Nanobody substitutions against a CopG family transcriptional regulator

The nanobody covers a patch of this CopG family regulator where a helix lies beside a beta strand. The helix offers mostly polar side chains, while the strand offers backbone hydrogen bonds, a few nonpolar side chains and an arginine. All structures and outcomes here are computed, and none of these binders has been made or assayed.

Target sequence: MNRKIGIVGIIVAERNKNAPLVNQILSEHAEIILARMGIPQKETDTGFISLFVEGNTDRIGSLTGKLGMIKGVTVKSLLISEKEKK

Starting nanobody: QVQLQESGGGLVQAGGSLRLSCAASGSIGSIYQDDWDRQAPGKQRELVATIYDDGRTFYADSVKGRFTISRDNAKNTVYLQMNSLKPEDTAVYYCNALMEVSGGMYIQYWGQGTQVTVSS

A model of the two together, with the target as the first chain:
């Protein structure tokens, strides 16, 4: 089970403080990120980010693990294993 | 449909300068953020510089004081001025932009990349 596809949802509290760190991590994992959507919420200093991801379990786990280590960042994923090539 | 087109890459001697450009065309909405990333052979892609819609900037430690990101909103173009170039700056440089498509929702678009090679 080395390849997965799915979505990653990210809530970034204290967005002005945390966005540079989040962006660094996203750039480091760009090879597994197919698409990024975002909604900044100015009145609460919060950002919502949705990613479509495709990659091996270790790289996706690295992405979500590093993001989850940031105080004020919540990350959840929904992943499906790609079927074995026949 | 939005296209990002990078230019300004090439071969330069160590200590020299290059200016990269990233021009956006097509159905361009409001731009929240522009980034320059780079990836050297065998290395992980890394964020080099960011400029936000309010003018705030961010730089990786490895380029602070040498690189400057700027944006010309009238031309929908982002620049990376690279001074005091070192061989370790050799990489493919990618621009990307986070652009509004609907009611405060932003989508990321990527350029194709431009090669920068710094020789000793």
């Amino acid at each position: 089970m080395n390849r997965k596809i799915g979505i990653v949802g990210i809530i970034v509290a204290e967005r002005n403080k945390n966005a540079p760190l989040v962006n660094q991590i996203l750039s480091e994992h760009a090879e597994i990120i197919l698409a990024r959507m975002g909604i900044p919420q100015k009145e609460t200093d919060t950002g919502f980010i949705s990613l479509f991801v495709e990659g091996n379990t270790d790289r996706i786990g690295s992405l979500t693990g590093k993001l989850g280590m940031i105080k004020g960042v919540t990350v959840k994923s929904l992943l499906i294993s790609e079927k074995e090539k026949k | 449909q939005v296209q990002l087109q990078e230019s300004g890459g090439g071969l330069v001697q160590a200590g020299g300068s290059l200016r990269l450009s990233c021009a956006a065309s097509g159905s361009i909405g409001s731009i929240y953020q522009d980034d320059w990333d780079r990836q050297a052979p065998g290395k992980q892609r890394e964020l080099v510089a960011t400029i936000y819609d309010d003018g705030r900037t961010f730089y990786a430690d490895s380029v602070k004081g040498r690189f400057t990101i700027s944006r010309d909103n009238a031309k929908n173009t982002v620049y990376l001025q690279m001074n005091s170039l070192k061989p370790e700056d050799t990489a493919v440089y990618y621009c990307n932009a986070l652009m509004e498509v609907s009611g405060g929702m932003y989508i990321q678009y990527w350029g194709q990349g431009t090669q920068v090679t710094v020789s000793s």

Numbering runs sequentially along each chain and follows no antibody scheme. Substitutions are always in the binder, and each variant is compared with the parent, the best design up to that point.

What does Y106E do to CDR3, where Tyr106 rests on target Pro40 and pairs backbones with target Gly38?

Result: It is predicted to be harmful. Glutamate keeps both contacts and adds a salt bridge to target Arg15, while hydrogen bonds shift elsewhere and binder Tyr52 lets go of target Asn23. An exposed salt bridge may not repay the loss of a ring against proline.

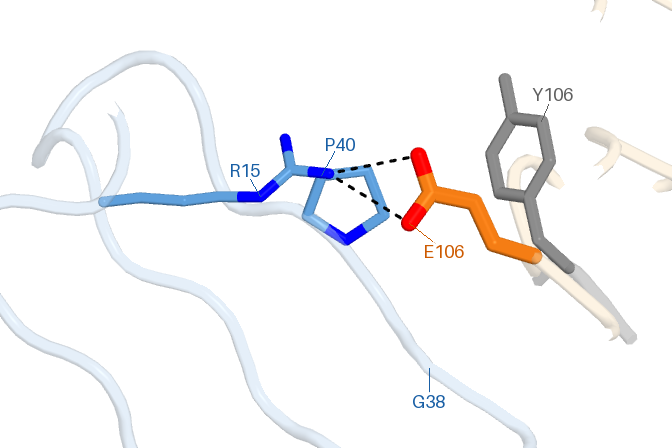
Y106E near target Arg15, Gly38 and Pro40, with the old side chain gray, the new one orange and the target blue. The close-ups each come from a single predicted structure, whose polar contacts are dashed; the text goes by what most predictions agree on, which may be fewer bonds.

How do Y52V, M105F and Y106W fare together? Tyr52 in CDR2 hydrogen-bonds to target Asn23, Met105 in CDR3 lies against target Ile39, and Tyr106 meets Gly38 and Pro40.

Result: The set is predicted to be harmful. Phe105 stays on Ile39 and Trp106 spreads across target Arg36 through Pro40 and Ile49, but Val52 has no lasting contact. The lost hydrogen bond may outweigh the wider coverage.

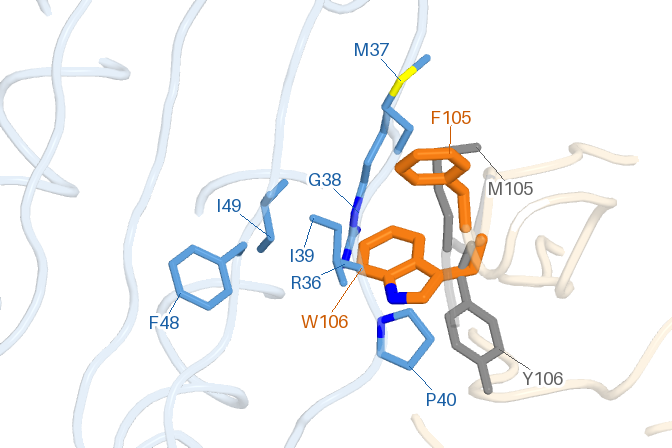
Y106W and M105F beside target Arg36 through Pro40, Phe48 and Ile49.

What follows from Y32D, L98P and Q108N? Tyr32 in CDR1 hydrogen-bonds to target Arg15 and touches Pro40. In CDR3, Leu98 and Gln108 lean on target Arg36, with Gln108 also bonding to its backbone.

Result: This variant is predicted to be very harmful, and its placement on the target is uncertain. Proline may distort the base of CDR3, though no single substitution can be blamed.

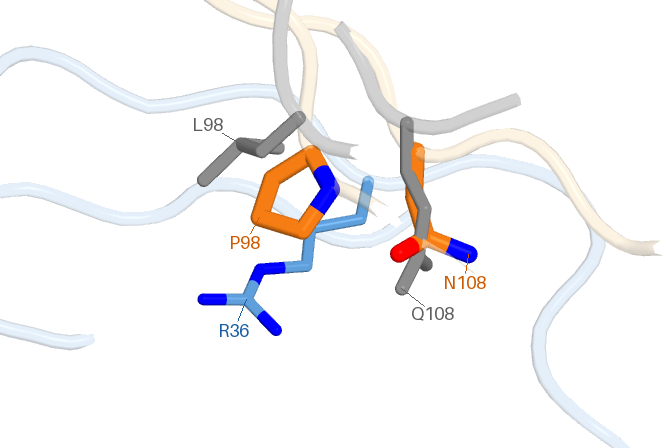
Q108N and L98P near target Arg36.

What about Y32F, F58W and L98V? Tyr32 bonds to target Arg15, Phe58 in CDR2 covers target Pro20 and Gln24, and Leu98 meets target Arg36.

Result: The combination is predicted to be harmful. Phe32 touches Arg15 without a hydrogen bond, Trp58 keeps the old contacts, and Val98 only grazes Arg36. Lost reach and the missing hydroxyl may both count, despite a new hydrogen bond from binder Gln108 to Arg36.

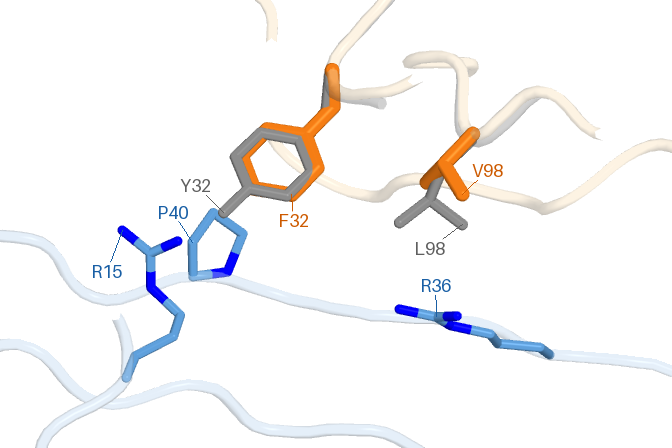
Y32F and L98V with target Arg15, Arg36 and Pro40.

How does CDR3 respond to G104M, Y106E and Q108E? Gly104 skims target Gly38 through Pro40, while Tyr106 and Gln108 pair with the target backbone at Gly38 and Arg36.

Result: The change is predicted to be very harmful. Both backbone bonds survive, but Met104 adds little contact and neither glutamate forms a salt bridge. The charges may pay for shedding water without finding partners.

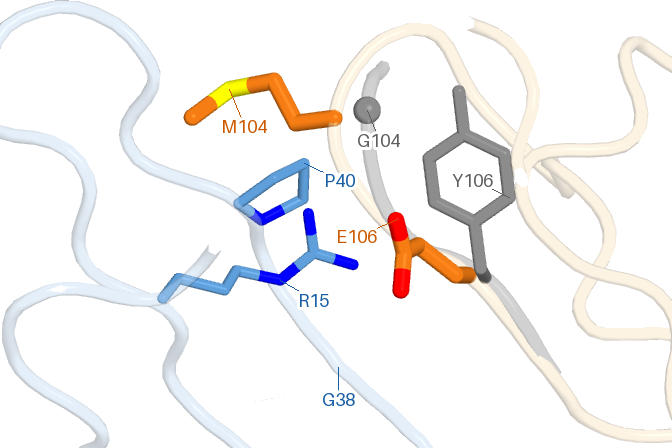
Y106E and G104M near target Arg15, Gly38 and Pro40.

What happens with G104L alone, at the glycine that skims the target strand?

Result: It is predicted to be harmful. Leucine makes hardly more contact, and binder Arg56 gains a hydrogen bond to the backbone of target Asn16. The contacts do not explain the outcome, but the loop may need glycine's flexibility.

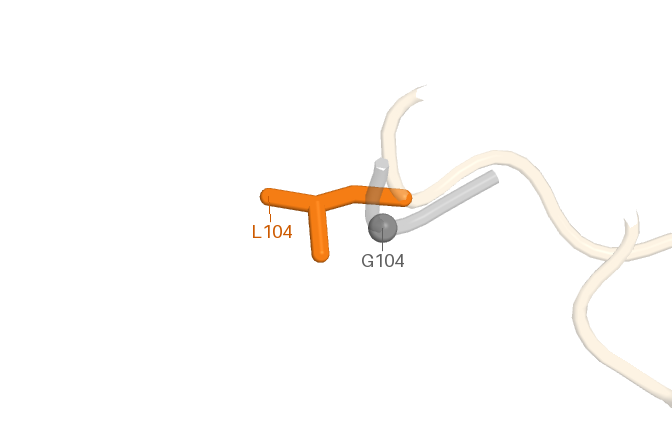
G104L, with no target residue close enough to be drawn.

What is the effect of Q33H in CDR1, where Gln33 lightly touches target Asn23 and Arg36?

Result: This one substitution is predicted to be very harmful, although histidine settles against Asn23. A rigid ring may fit poorly where a flexible amide sat, but the contacts show no clear cause.

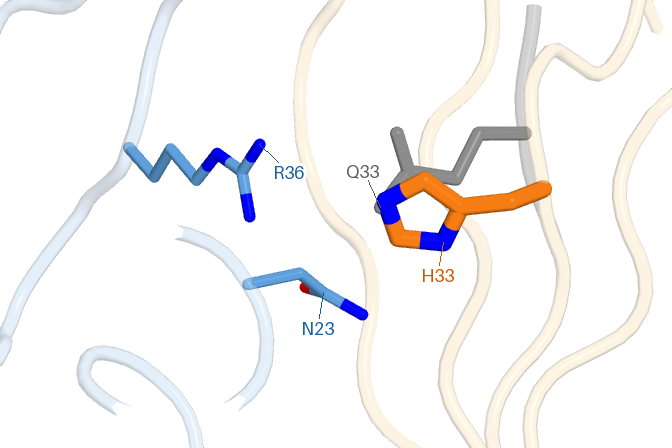
Q33H with target Asn23 and Arg36.

How does L98I compare with the leucine resting on target Arg36?

Result: The swap is predicted to be harmful. Isoleucine still touches Arg36, so the cost may come from branching next to the backbone.

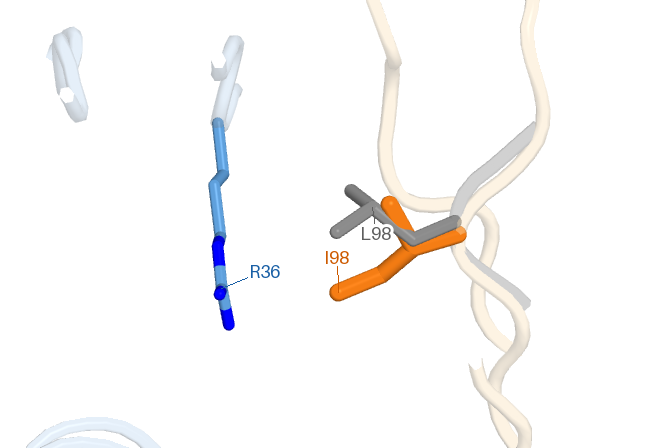
L98I beside target Arg36.

What comes of Q33T, F58H and M105D? Gln33 brushes target Asn23 and Arg36, Phe58 covers target Pro20 and Gln24, and Met105 meets target Ile39.

Result: Together they are predicted to be very harmful, leaving no reliable model of the complex. Polar groups replacing two nonpolar contacts are a plausible cause.

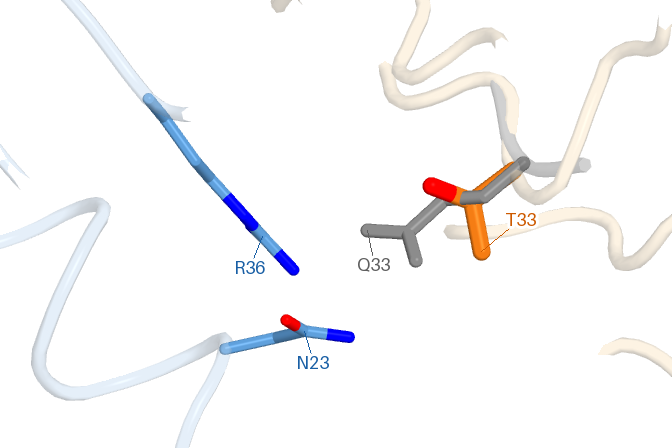
Q33T near target Asn23 and Arg36, with the variant laid onto the parent's pose.

What does Y52V do by itself, at the tyrosine bonded to target Asn23?

Result: It is predicted to be harmful. Valine makes no persistent contact, probably because it is short and has no hydroxyl. This loss could also account for the earlier variant containing Y52V.

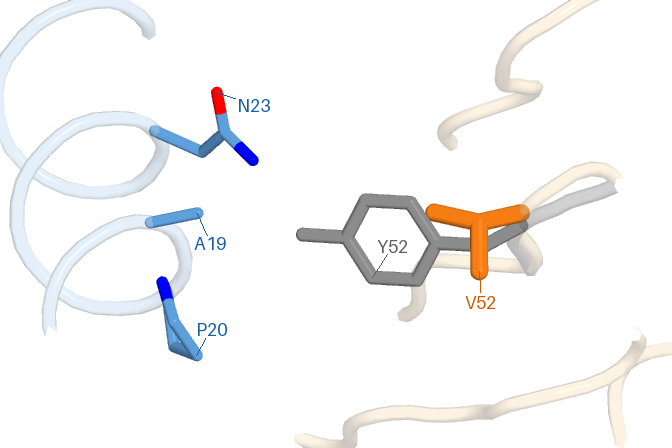
Y52V near target Ala19, Pro20 and Asn23.

How does F58R fare in place of the ring covering target Pro20 and Gln24?

Result: Arginine is predicted to be very harmful here. It keeps Pro20 but loses Gln24, and a flexible, charged chain probably covers this helix face less well than a flat ring.

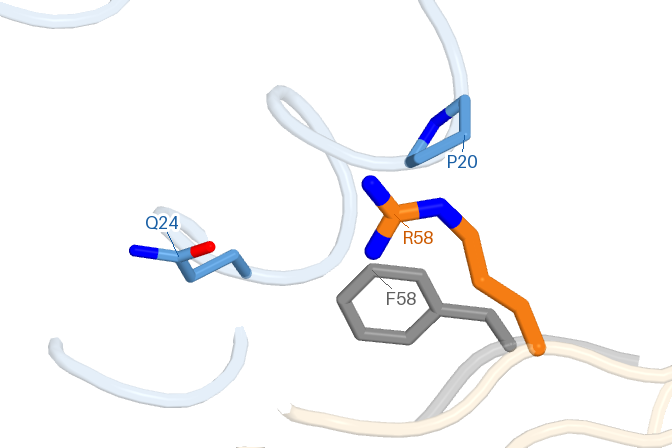
F58R with target Pro20 and Gln24.

What about Y52L, L98R and I107V? Tyr52 bonds to target Asn23, Leu98 touches target Arg36, and Ile107 in CDR3 lies on target Met37.

Result: The trio is predicted to be very harmful, and its binding position is unresolved. Leucine cannot supply the hydrogen bond, and Arg98 would bring like charge toward Arg36, so either could contribute.

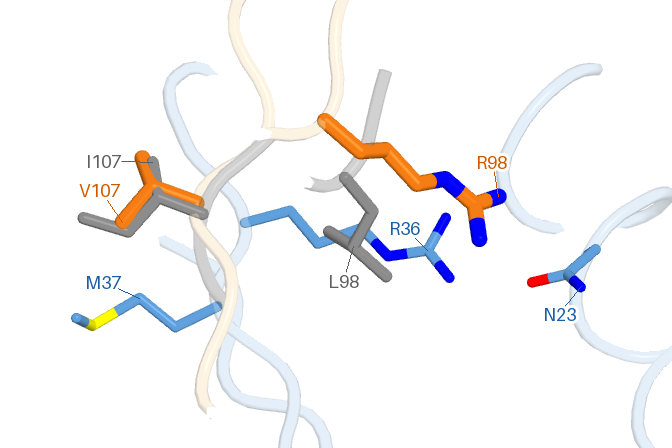
L98R and I107V near target Asn23, Arg36 and Met37.

What do Y32D, Q33F and Q108W bring? Tyr32 meets target Arg15 and Pro40, Gln33 brushes target Asn23 and Arg36, and Gln108 pairs backbones with Arg36.

Result: They are predicted to be harmful as a group. Asp32 forms a salt bridge with Arg15 but leaves Pro40, Phe33 touches Asn23, and Trp108 keeps the backbone bond. Binder Leu98 loses Arg36, perhaps crowded by the new rings.

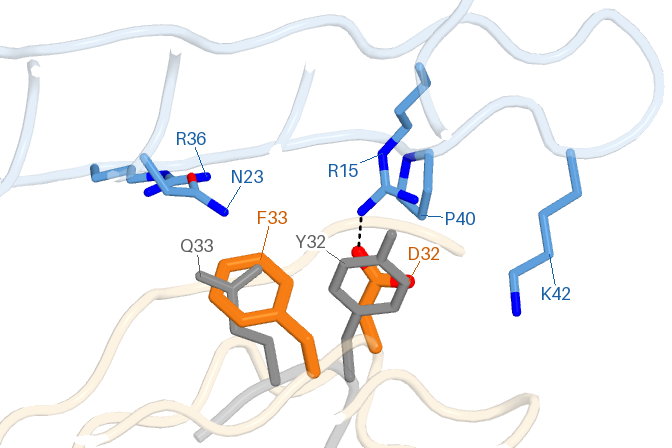
Y32D and Q33F with target Arg15, Asn23, Arg36, Pro40 and Lys42.

What happens with Q33Y, at the glutamine near target Asn23 and Arg36?

Result: It is predicted to be very harmful, and no dependable pose emerges. Alongside histidine, this suggests that rings are awkward here, although the variant containing Phe33 suffers less.

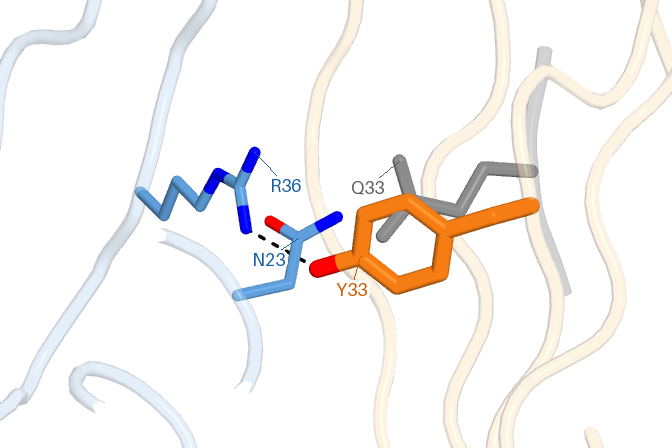
Q33Y near target Asn23 and Arg36.

How do I28V, M105L and I107F work out? Ile28 in CDR1 makes no lasting contact, Met105 touches target Ile39, and Ile107 touches target Met37.

Result: The set is predicted to be helpful and becomes the parent. Val28 stays clear of the target, Leu105 keeps Ile39, and Phe107 reaches target Ala35 as well as Met37. Fuller nonpolar coverage of the strand may be the reason, but the credit cannot be divided.

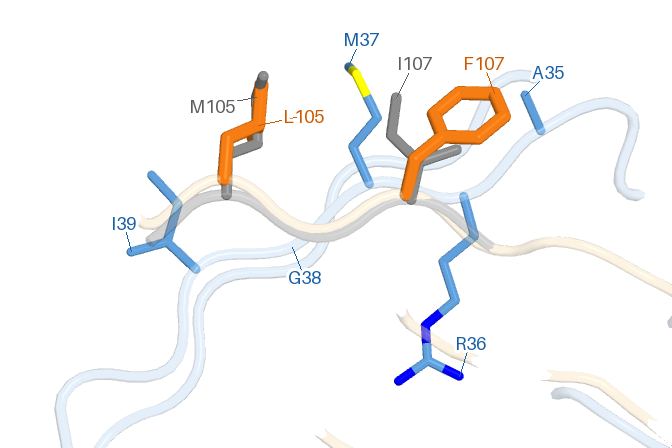
M105L and I107F along target Ala35 through Ile39.

What follows from F58Y, G104R and Y106D? Phe58 covers target Pro20 and Gln24, Gly104 skims the target strand, and Tyr106 meets its Gly38 and Pro40.

Result: This variant is predicted to be harmful. Asp106 adds a hydrogen bond to the Gly38 backbone, but Tyr58 and Arg104 only graze the target. Binder Tyr32 loses Arg15 and Phe107 loses Ala35, so looser packing overall may be responsible.

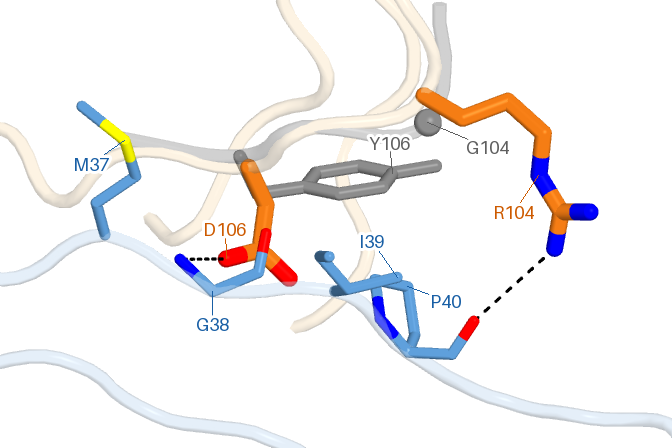
Y106D and G104R beside target Met37 through Pro40.

What do Y52S, D53E and L98Q change? Tyr52 bonds to target Asn23, Asp53 in CDR2 forms a salt bridge with target Lys42, and Leu98 rests on target Arg36.

Result: The combination is predicted to be harmful. Gln98 hydrogen-bonds to Arg36, but Ser52 and Glu53 both lose their partners. Keeping a hydroxyl or a charge is apparently insufficient when side-chain length changes.

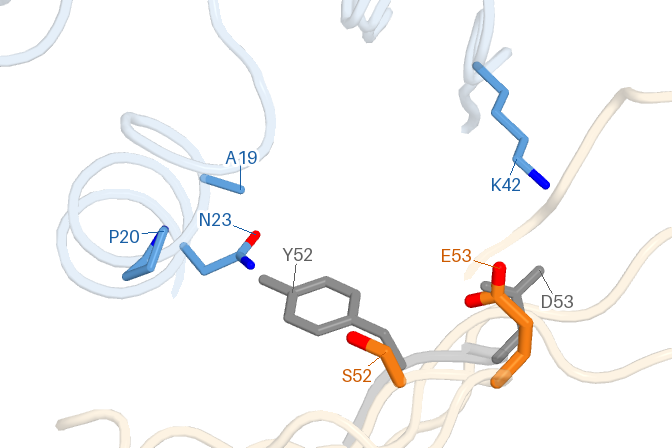
Y52S and D53E near target Ala19, Pro20, Asn23 and Lys42.

What is the effect of L98M, at the leucine against target Arg36?

Result: It is predicted to be helpful and is carried forward. Methionine touches target Met37 as well as Arg36, probably because its unbranched, nonpolar chain reaches farther. The gain comes even though binder Tyr32 loses Arg15 and Phe107 loses Ala35.

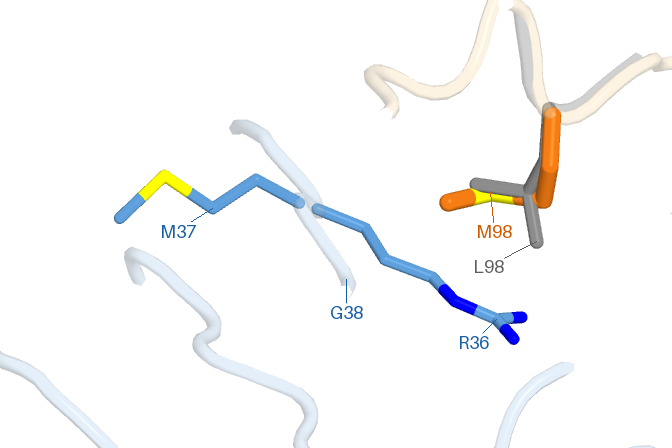
L98M with target Arg36, Met37 and Gly38.

How do Q33D, G104S and L105V fare? In this parent Gln33 hydrogen-bonds to target Asn23, Gly104 skims the target strand, and Leu105 touches its Ile39.

Result: They are predicted to be very harmful together. Asp33 loses the hydrogen bond and Ser104 adds little, while Val105 touches Met37 and Ile39 and binder Tyr32 regains Arg15. The lost bond or a stiffer loop may outweigh those gains.

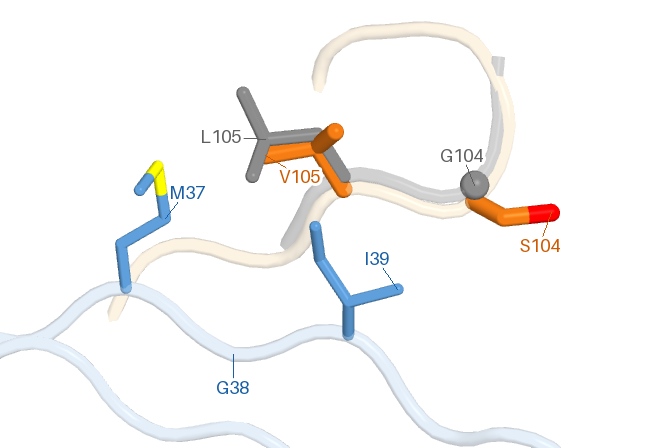
L105V and G104S beside target Met37, Gly38 and Ile39.

The best design carries I28V, L98M, M105L and I107F. It is predicted to be a large improvement on the start, with a confidently modelled interface.

Final nanobody: QVQLQESGGGLVQAGGSLRLSCAASGSVGSIYQDDWDRQAPGKQRELVATIYDDGRTFYADSVKGRFTISRDNAKNTVYLQMNSLKPEDTAVYYCNAMMEVSGGLYFQYWGQGTQVTVSS

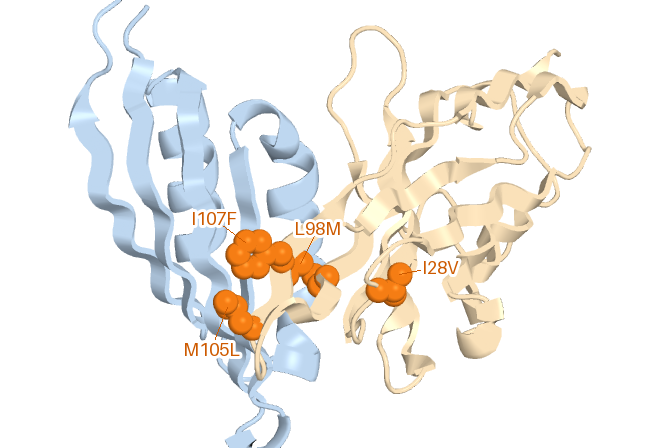
The final complex, with the target pale blue, the binder pale orange and the side chains that differ from the start as orange spheres.

What does this target want from a binder? Along its strand, the predictions favor CDR3 backbone bonds from positions 106 and 108 to target Gly38 and Arg36, surrounded by nonpolar contact. Binder Met98 spans Arg36 and Met37, Leu105 meets Ile39, Phe107 covers Met37, and Tyr106 shares Pro40 with Tyr32. Position 104 does best as glycine.

Along the helix, they favor binder Gln33 and Tyr52 hydrogen-bonding to target Asn23, and Phe58 over Pro20. Binder Asp53 pairs with target Lys42. Framework Asp37 and Leu47 also contact the helix, as does Arg56 in CDR2, but these three are never varied.

The predictions disfavor rings at binder position 33, short replacements at 52, arginine at 58, branching next to the backbone at 98, and acidic residues at 106. An extra contact or salt bridge does not by itself mean better predicted binding.